Side-chain replacements in a minibinder against a sigma factor domain protein

A tryptophan of the target sits among hydrophobic side chains from the first and third helices of a 69-residue minibinder. The target is an RNA polymerase sigma factor 70 region 4 type 2 domain-containing protein from Micromonosporaceae.

Target sequence: MSVVDGSAALLPEPADEEAAQQADDARLKEIYDEEFGTFSVQSYRIAEGILRAGWRDHEAVKDALQTAYLHGRVHWPKIRSYTKPIAWIITTARNRLLKEHDRGRRETATAPEDLPTGAQPSLADTWEAQETYRGWLQQLPPRHAEVFQMSRHGFSNEEIARTLGLADTSVRHYKAAANRQLRQLAEQAGYKDSDSRRRPGGAHGSR

Starting binder: SILERIYEFFSSVAPDMNEDDRREYRDLLRKAAEAIDSGATPEELRSYQRQFGRLFMRVIIRWLFNGGN

Here is the predicted structure of the unmutated complex.
């Protein structure tokens, strides 16, 4: 018969050991929930910006990312140790986008749509500058735009290759091509290399 | 709020901002917030939006010409 009333001062009975394990599991779950929540807030806009560079259906991007983050929490105990867990999110969302694109092509090829586009921002949400930049990205081939955005966010060529399913040599080619086209678009819009270093009269300017 | 929208937009370029960019960004935010609290006209707010837009483009252009490896 058990003589233990749950006191932590006594050697645990089997029920006390189960309660201690449940408390440890609950604490770990709470840590992971908090950690994943912080990760999600910090990474969502980056992931969205990368995928919107290559995918015109921005509502589909939002849906794919929502699903990818739900799955990311389930897989968080493993992917939290990755160098860049956001790459797992991008891959997962991109794979879903590819599947939905194939299904949507079959399903929507014959149907007219009055559904609102998710890319209609209010004036308060959009600057001419940001719209200009997004417009330049949309003029690139989708693969080039995705590679450029990942590169700008500090992904290595190897990370980009793994995330997008490309050869490493292809990543370098796509980066160079995207950069050339974006520089040309920037120059056509009136931007020049000297604009990147405008520090008039600043003896303490940083590079 | 409009300031929150500005912050969200700049989050995508925050890693590319140097210390002068961050100082200008903080200064613009402070001035815009003070103007809003004082009842800024739509034209005054658009002036701040243009200044934020120039800063945003400066960061992007710097990356295109100097930092994109």
């Amino acid at each position: 018969m058990s003589v233990v009333d749950g006191s932590a001062a006594l050697l645990p009975e089997p029920a006390d050991e189960e309660a201690a394990q449940q408390a440890d599991d609950a604490r770990l779950k709470e840590i992971y929930d908090e950690e994943f929540g912080t990760f999600s807030v910090q990474s969502y806009r980056i992931a969205e910006g990368i995928l919107r560079a290559g995918w015109r259906d921005h509502e589909a991007v939002k849906d794919a990312l929502q699903t990818a983050y739900l799955h990311g929490r389930v897989h968080w105990p493993k992917i939290r140790s990755y160098t860049k867990p956001i790459a797992w999110i991008i891959t997962t969302a991109r794979n879903r986008l590819l599947k939905e694109h194939d299904r949507g092509r079959r399903e929507t090829a014959t149907a007219p749509e009055d559904l609102p586009t998710g890319a209609q921002p209010s004036l308060a949400d959009t600057w001419e500058a940001q719209e200009t930049y997004r417009g330049w990205l949309q003029q690139l081939p989708p693969r080039h735009a995705e590679v450029f955005q990942m590169s700008r966010h500090g992904f290595s060529n190897e990370e980009i290759a793994r995330t997008l399913g490309l050869a490493d040599t292809s990543v370098r080619h796509y980066k160079a091509a995207a950069n050339r086209q974006l520089r040309q678009l920037a120059e056509q819009a009136g931007y020049k290399d000297s604009d990147s270093r405008r520090r008039p009269g600043g003896a303490h300017g940083s590079r | 709020s409009i300031l929150e929208r500005i912050y969200e937009f700049f989050s995508s370029v925050a890693p590319d901002m140097n210390e002068d960019d961050r100082r200008e960004y903080r200064d613009l935010l402070r001035k815009a917030a003070e103007a809003i609290d004082s009842g800024a006209t739509p034209e005054e707010l658009r002036s701040y939006q243009r200044q934020f837009g120039r800063l945003f483009m400066r960061v992007i252009i710097r990356w295109l010409f100097n930092g994109g490896n």

All structures and binding changes here come from computer prediction, with nothing measured in the lab. Each step alters the running best, which at first is the starting binder.

Step 1. Binder F65, in helix 3, rests against target R183, E187 and D193. Would F to M at position 65 be a predicted setback?

Result: Yes, modelled binding worsens, and F65 stays. The variant has no reliable placement on the target. A flexible methionine may be a poor substitute for the broad ring.

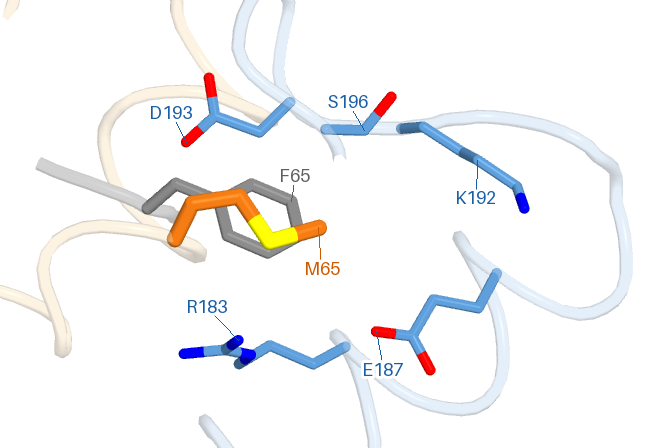
F to M at position 65 near target R183, E187 and D193, with the old side chain gray, the new one orange and target residues blue. Here and below, any dashes link polar atoms that lie close in one sampled model; the description keeps to bonds found in a majority of the models.

Step 2. Binder F9, in helix 1, lies against target W127 and Q130. Before F to H at position 9 goes on the order sheet, is it expected to hurt binding?

Result: No, it is essentially neutral, and the running best is unchanged. Histidine keeps both contacts and hydrogen-bonds to Q130, a gain perhaps offset by loss of the salt bridge from binder R5 to target D125.

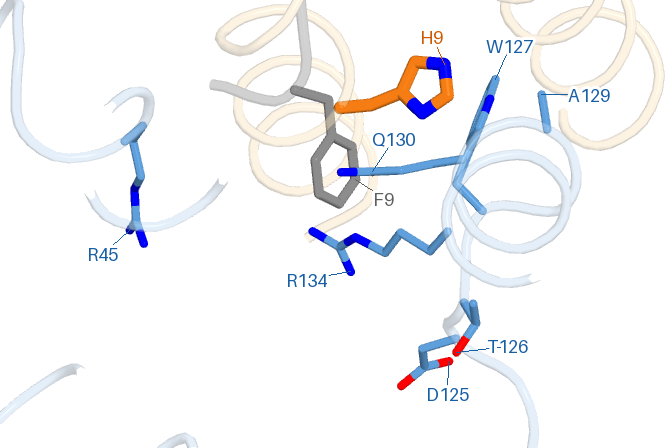
F to H at position 9, with target W127 and Q130.

Step 3. Binder M57, in helix 3, contacts target A129, W136 and Y191. Is the variant with M to I at position 57 predicted to bind more strongly?

Result: No, it appears to bind more weakly, so M57 remains. No dependable complex emerges, but the shorter, branched isoleucine may lack the reach for these aromatic residues.

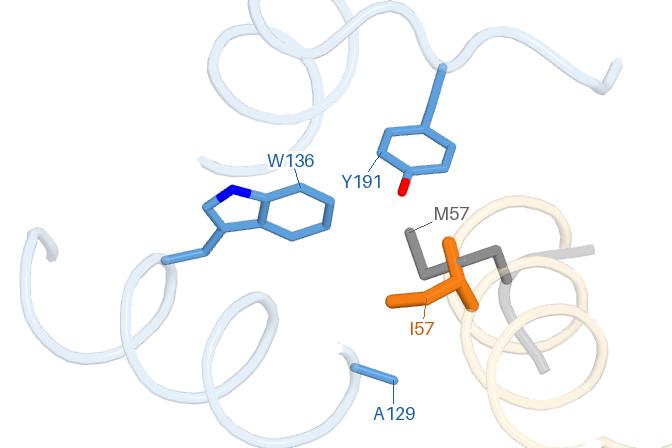
M to I at position 57, with target A129, W136 and Y191.

Step 4. Binder L64, in helix 3, nestles against target F148 and L182, with backbone hydrogen bonds to N179 and R183. Would L to Y at position 64 set the binder back?

Result: Yes, predicted binding worsens greatly, and L64 stays. The binder's position becomes uncertain. Tyrosine probably fits badly in a space that suits leucine.

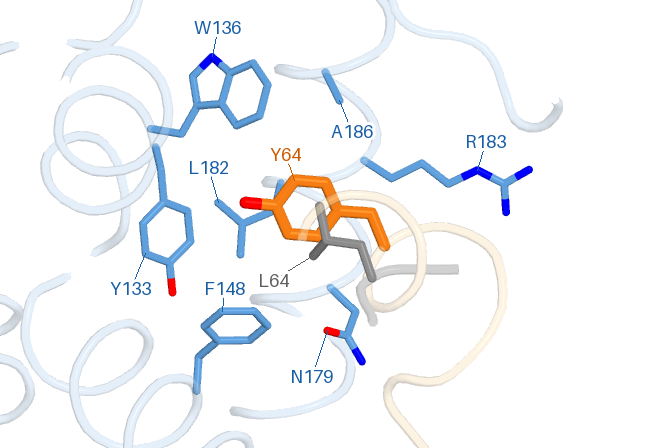
L to Y at position 64, with target F148, N179, L182 and R183.

Step 5. Binder R58, in helix 3, only grazes target D195 and S196. Before ordering R to A at position 58, should we expect it to hurt?

Result: No, modelled binding is about the same, and the replacement is not kept. The binder shifts, and alanine makes no lasting target contact. The arginine seems to contribute little.

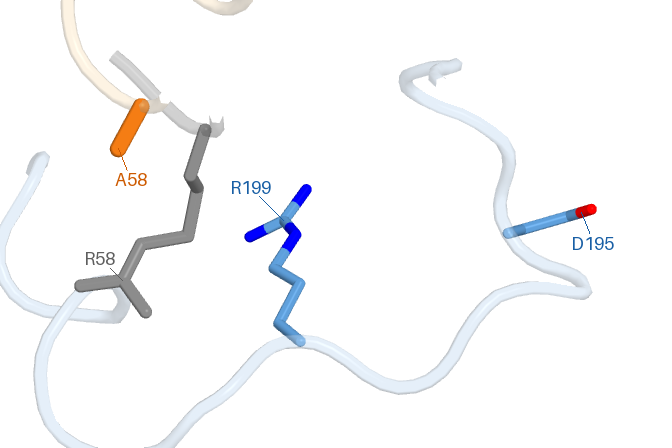
R to A at position 58, with target D195 and R199.

Step 6. Binder F56, in helix 3, presses on target A129 and Y133. Is F to Q at position 56 predicted to strengthen binding?

Result: No, binding appears weaker, and the running best stands. Glutamine touches target Q130 instead. The shifted binder loses its R5 salt bridge, while its M57 reaches target T132 and its F65 reaches target K192. These gains apparently cannot make up for the ring.

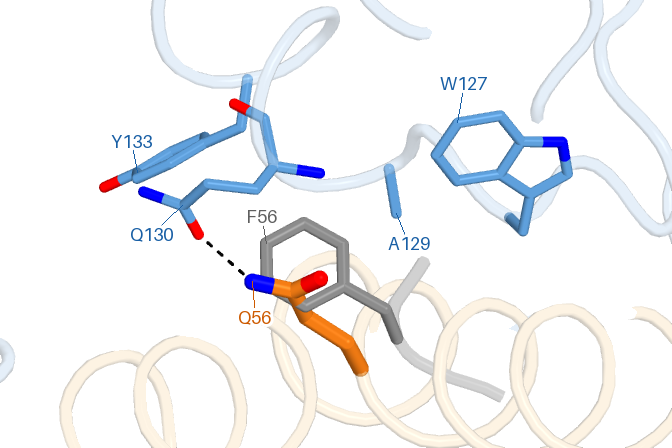
F to Q at position 56, with target A129, Q130 and Y133.

Step 7. In helix 3, binder W63 lies against target F148, S151 and R152, and binder F56 against target A129 and Y133. Would F to N at position 56 with W to E at position 63 be a move backward?

Result: Yes, computed binding worsens, and neither is kept. Asparagine hydrogen-bonds to target R152, while glutamate only brushes N179. The binder moves, losing contacts made by its R5 and I6. Lost aromatic packing is a plausible cause, though the two effects cannot be separated.

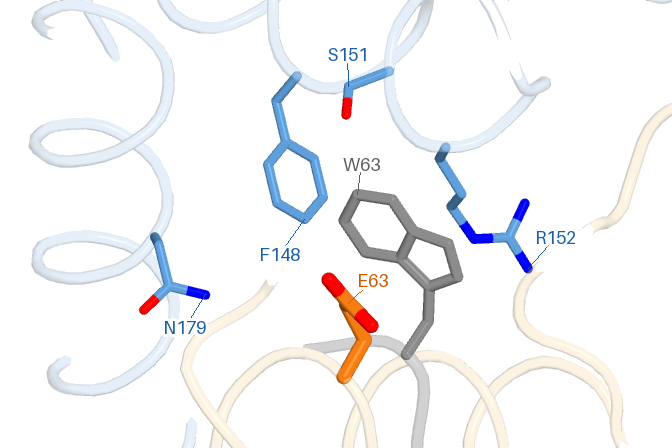
W to E at position 63, with target F148, S151, R152 and N179.

Step 8. Binder F10, in helix 1, touches target W127. Before F to L at position 10 is ordered, is it predicted to harm binding?

Result: No, it is essentially neutral, and F10 stays. Leucine finds no steady partner. As the binder shifts, its I6 leaves W127, its R5 moves from target D125 to W127, and its R50 meets D125. These exchanges may balance out.

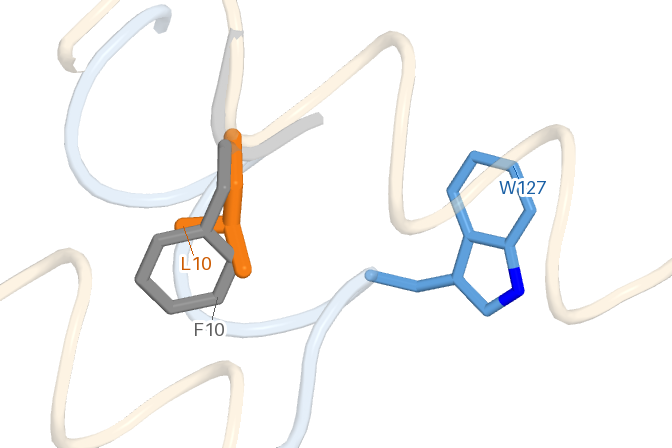
F to L at position 10, with target W127.

Step 9. Binder I60, in helix 3, sits against target Y133 and R152. Is the variant with I to Q at position 60 predicted to bind more tightly?

Result: No, it appears comparable and is not carried forward. Glutamine keeps both contacts and hydrogen-bonds to each, while the binder shifts and loses its R5 salt bridge. The new bonds may merely repay the cost of taking an amide out of water.

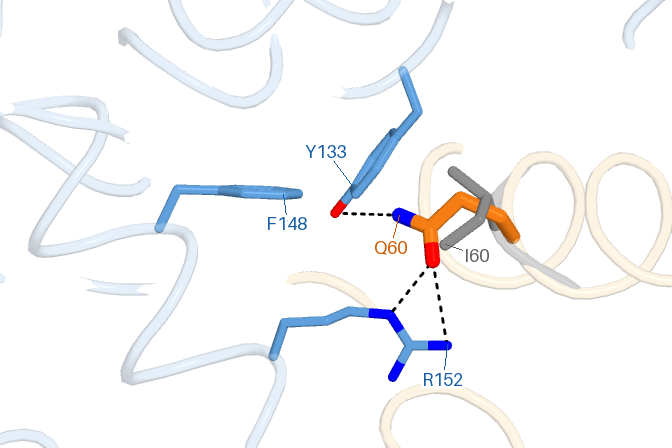
I to Q at position 60, with target Y133 and R152.

Step 10. Binder E8, in helix 1, forms a salt bridge with target R45, and binder L64 contacts target F148 and L182. Would E to L at position 8 with L to S at position 64 be a setback?

Result: Yes, predicted binding is far worse, and both are dropped. No trustworthy arrangement is found. Leucine cannot form the salt bridge and serine offers little hydrophobic surface, so either or both could be responsible.

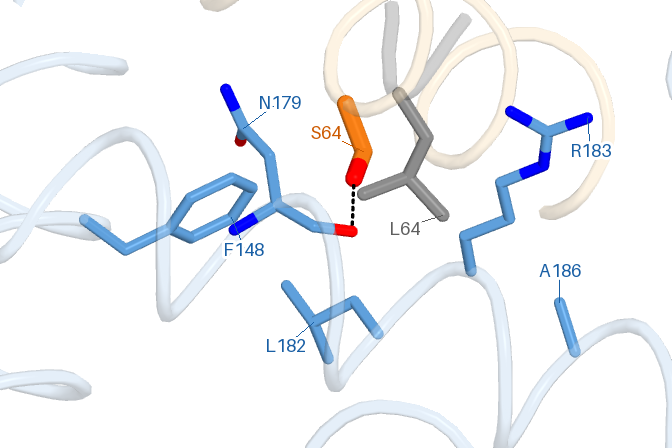
L to S at position 64, with target F148, L182 and A186.

Step 11. Binder S12, in helix 1, scarcely reaches target R152 and H153. Before S to D at position 12 joins the order sheet, is it expected to hurt binding?

Result: No, it is predicted to help, and this variant becomes the running best. With the binder repositioned, D12 forms a salt bridge and a backbone hydrogen bond with R152, and hydrogen-bonds to H153. A negative charge likely suits this basic patch.

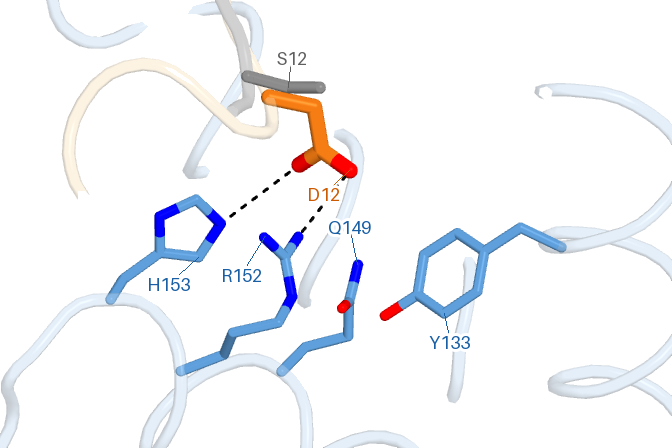
S to D at position 12, with target R152 and H153.

Step 12. Binder F65 now lies along target R183, K192 and D193, with a backbone hydrogen bond to R183. Is F to Q at position 65 predicted to strengthen binding?

Result: No, binding appears far weaker, and F65 stays. The complex cannot be modelled with confidence. Together with methionine, this suggests that the position prefers a flat, hydrophobic ring despite its charged neighbors.

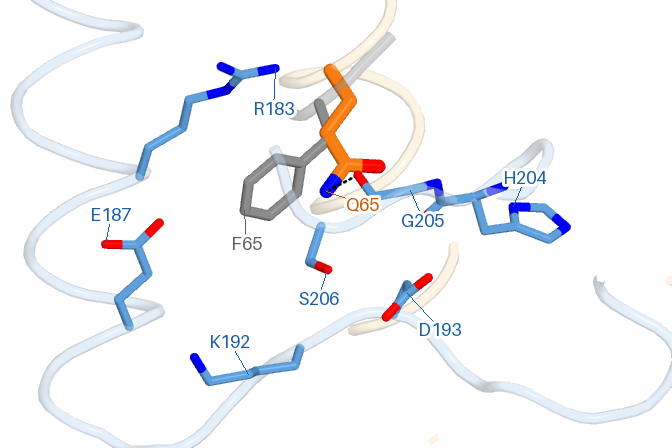
F to Q at position 65, with target R183, K192 and D193.

Step 13. Binder F9 still contacts target W127 and Q130. Would F to I at position 9 be a move backward?

Result: No, it is a predicted move forward and gives the new running best. Isoleucine keeps both partners and adds target T126. Binder F52 also gains T126 and binder F65 regains target E187, while binder I60 loses target R152. The smaller side chain may let the helices settle more snugly.

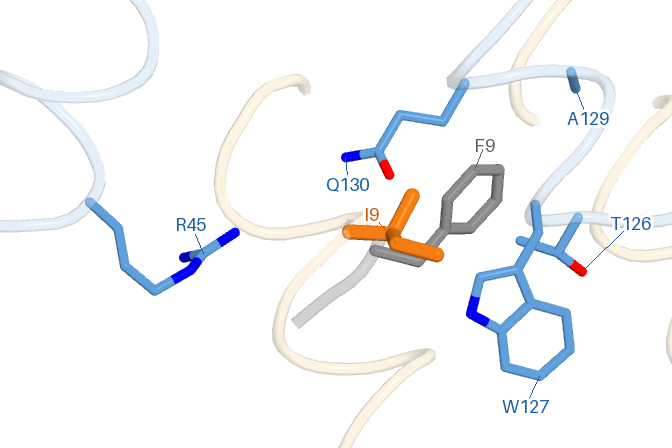
F to I at position 9, with target T126, W127 and Q130.

Step 14. Binder W63 now rests on target F148 and R152. Before ordering W to Y at position 63, should we expect binding to suffer?

Result: No, modelled binding improves, and Y63 joins the running best. Tyrosine keeps the same partners, and binder Q49 loses a contact with target W127. The contacts do not explain the gain.

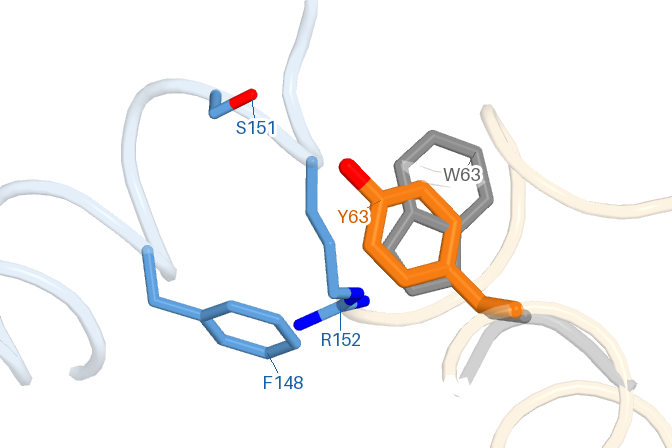
W to Y at position 63, with target F148, S151 and R152.

Step 15. Binder D16, in helix 1, forms a salt bridge with target R152, and binder F56 touches target A129, Q130 and Y133. Is the variant with D to N at position 16 and F to Y at position 56 predicted to bind more strongly?

Result: Yes, it appears to, and both are kept. N16 lies against R152 and hydrogen-bonds to its side chain and backbone, while Y56 retains A129 and Q130 but not Y133. Binder I60 regains R152, and contacts with target L123 and A124 disappear. Richer hydrogen bonding may help, but neither replacement can be credited alone.

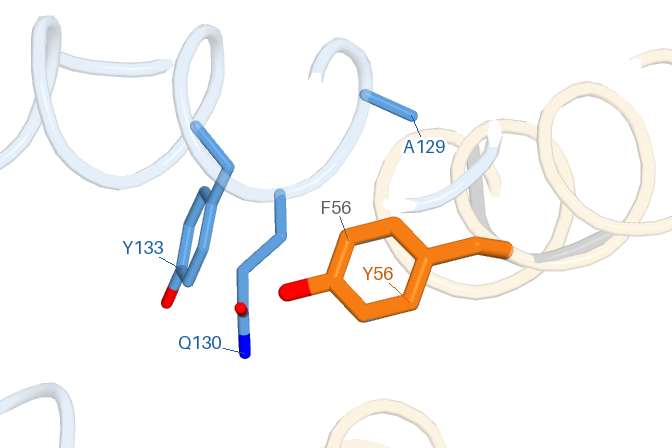
F to Y at position 56, with target A129, Q130 and Y133.

The overall best carries I9, D12, N16, Y56 and Y63. It is predicted to bind far better than the start, with a confidently modelled interface.

Final binder: SILERIYEIFSDVAPNMNEDDRREYRDLLRKAAEAIDSGATPEELRSYQRQFGRLYMRVIIRYLFNGGN

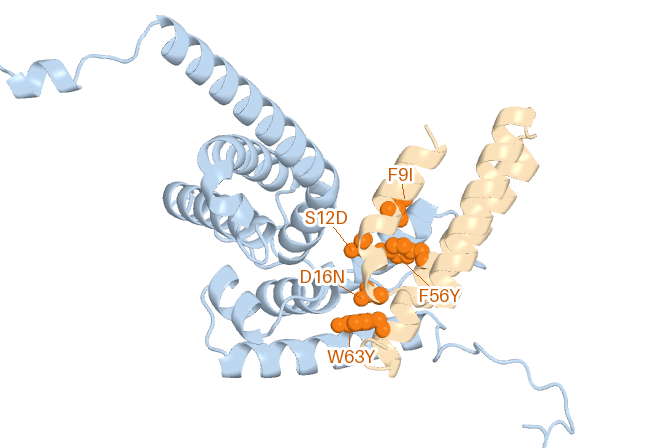
The whole final complex, with the target pale blue, the binder pale orange and side chains that differ from the start as orange spheres.

The predictions favor a hydrophobic face on binder helix 3: methionine at 57 against target W136 and Y191, leucine at 64 against F148 and L182, and phenylalanine at 65 along R183. They also favor rings at binder positions 56 and 63, with tyrosine preferred to tryptophan at 63. On helix 1, they favor isoleucine at 9 beside target W127 and aspartate at 12 facing target R152 and H153, possibly supported by asparagine at 16. Binder positions 10, 58 and 60 tolerate the replacements tried.

The predictions argue against isoleucine at 57, tyrosine at 64, glutamine at 56, and methionine or glutamine at 65. Asparagine at 56, glutamate at 63, leucine at 8 and serine at 64 are also suspect, though tested only in pairs. An added hydrogen bond, as with histidine at 9 or glutamine at 60, does not by itself ensure better predicted binding.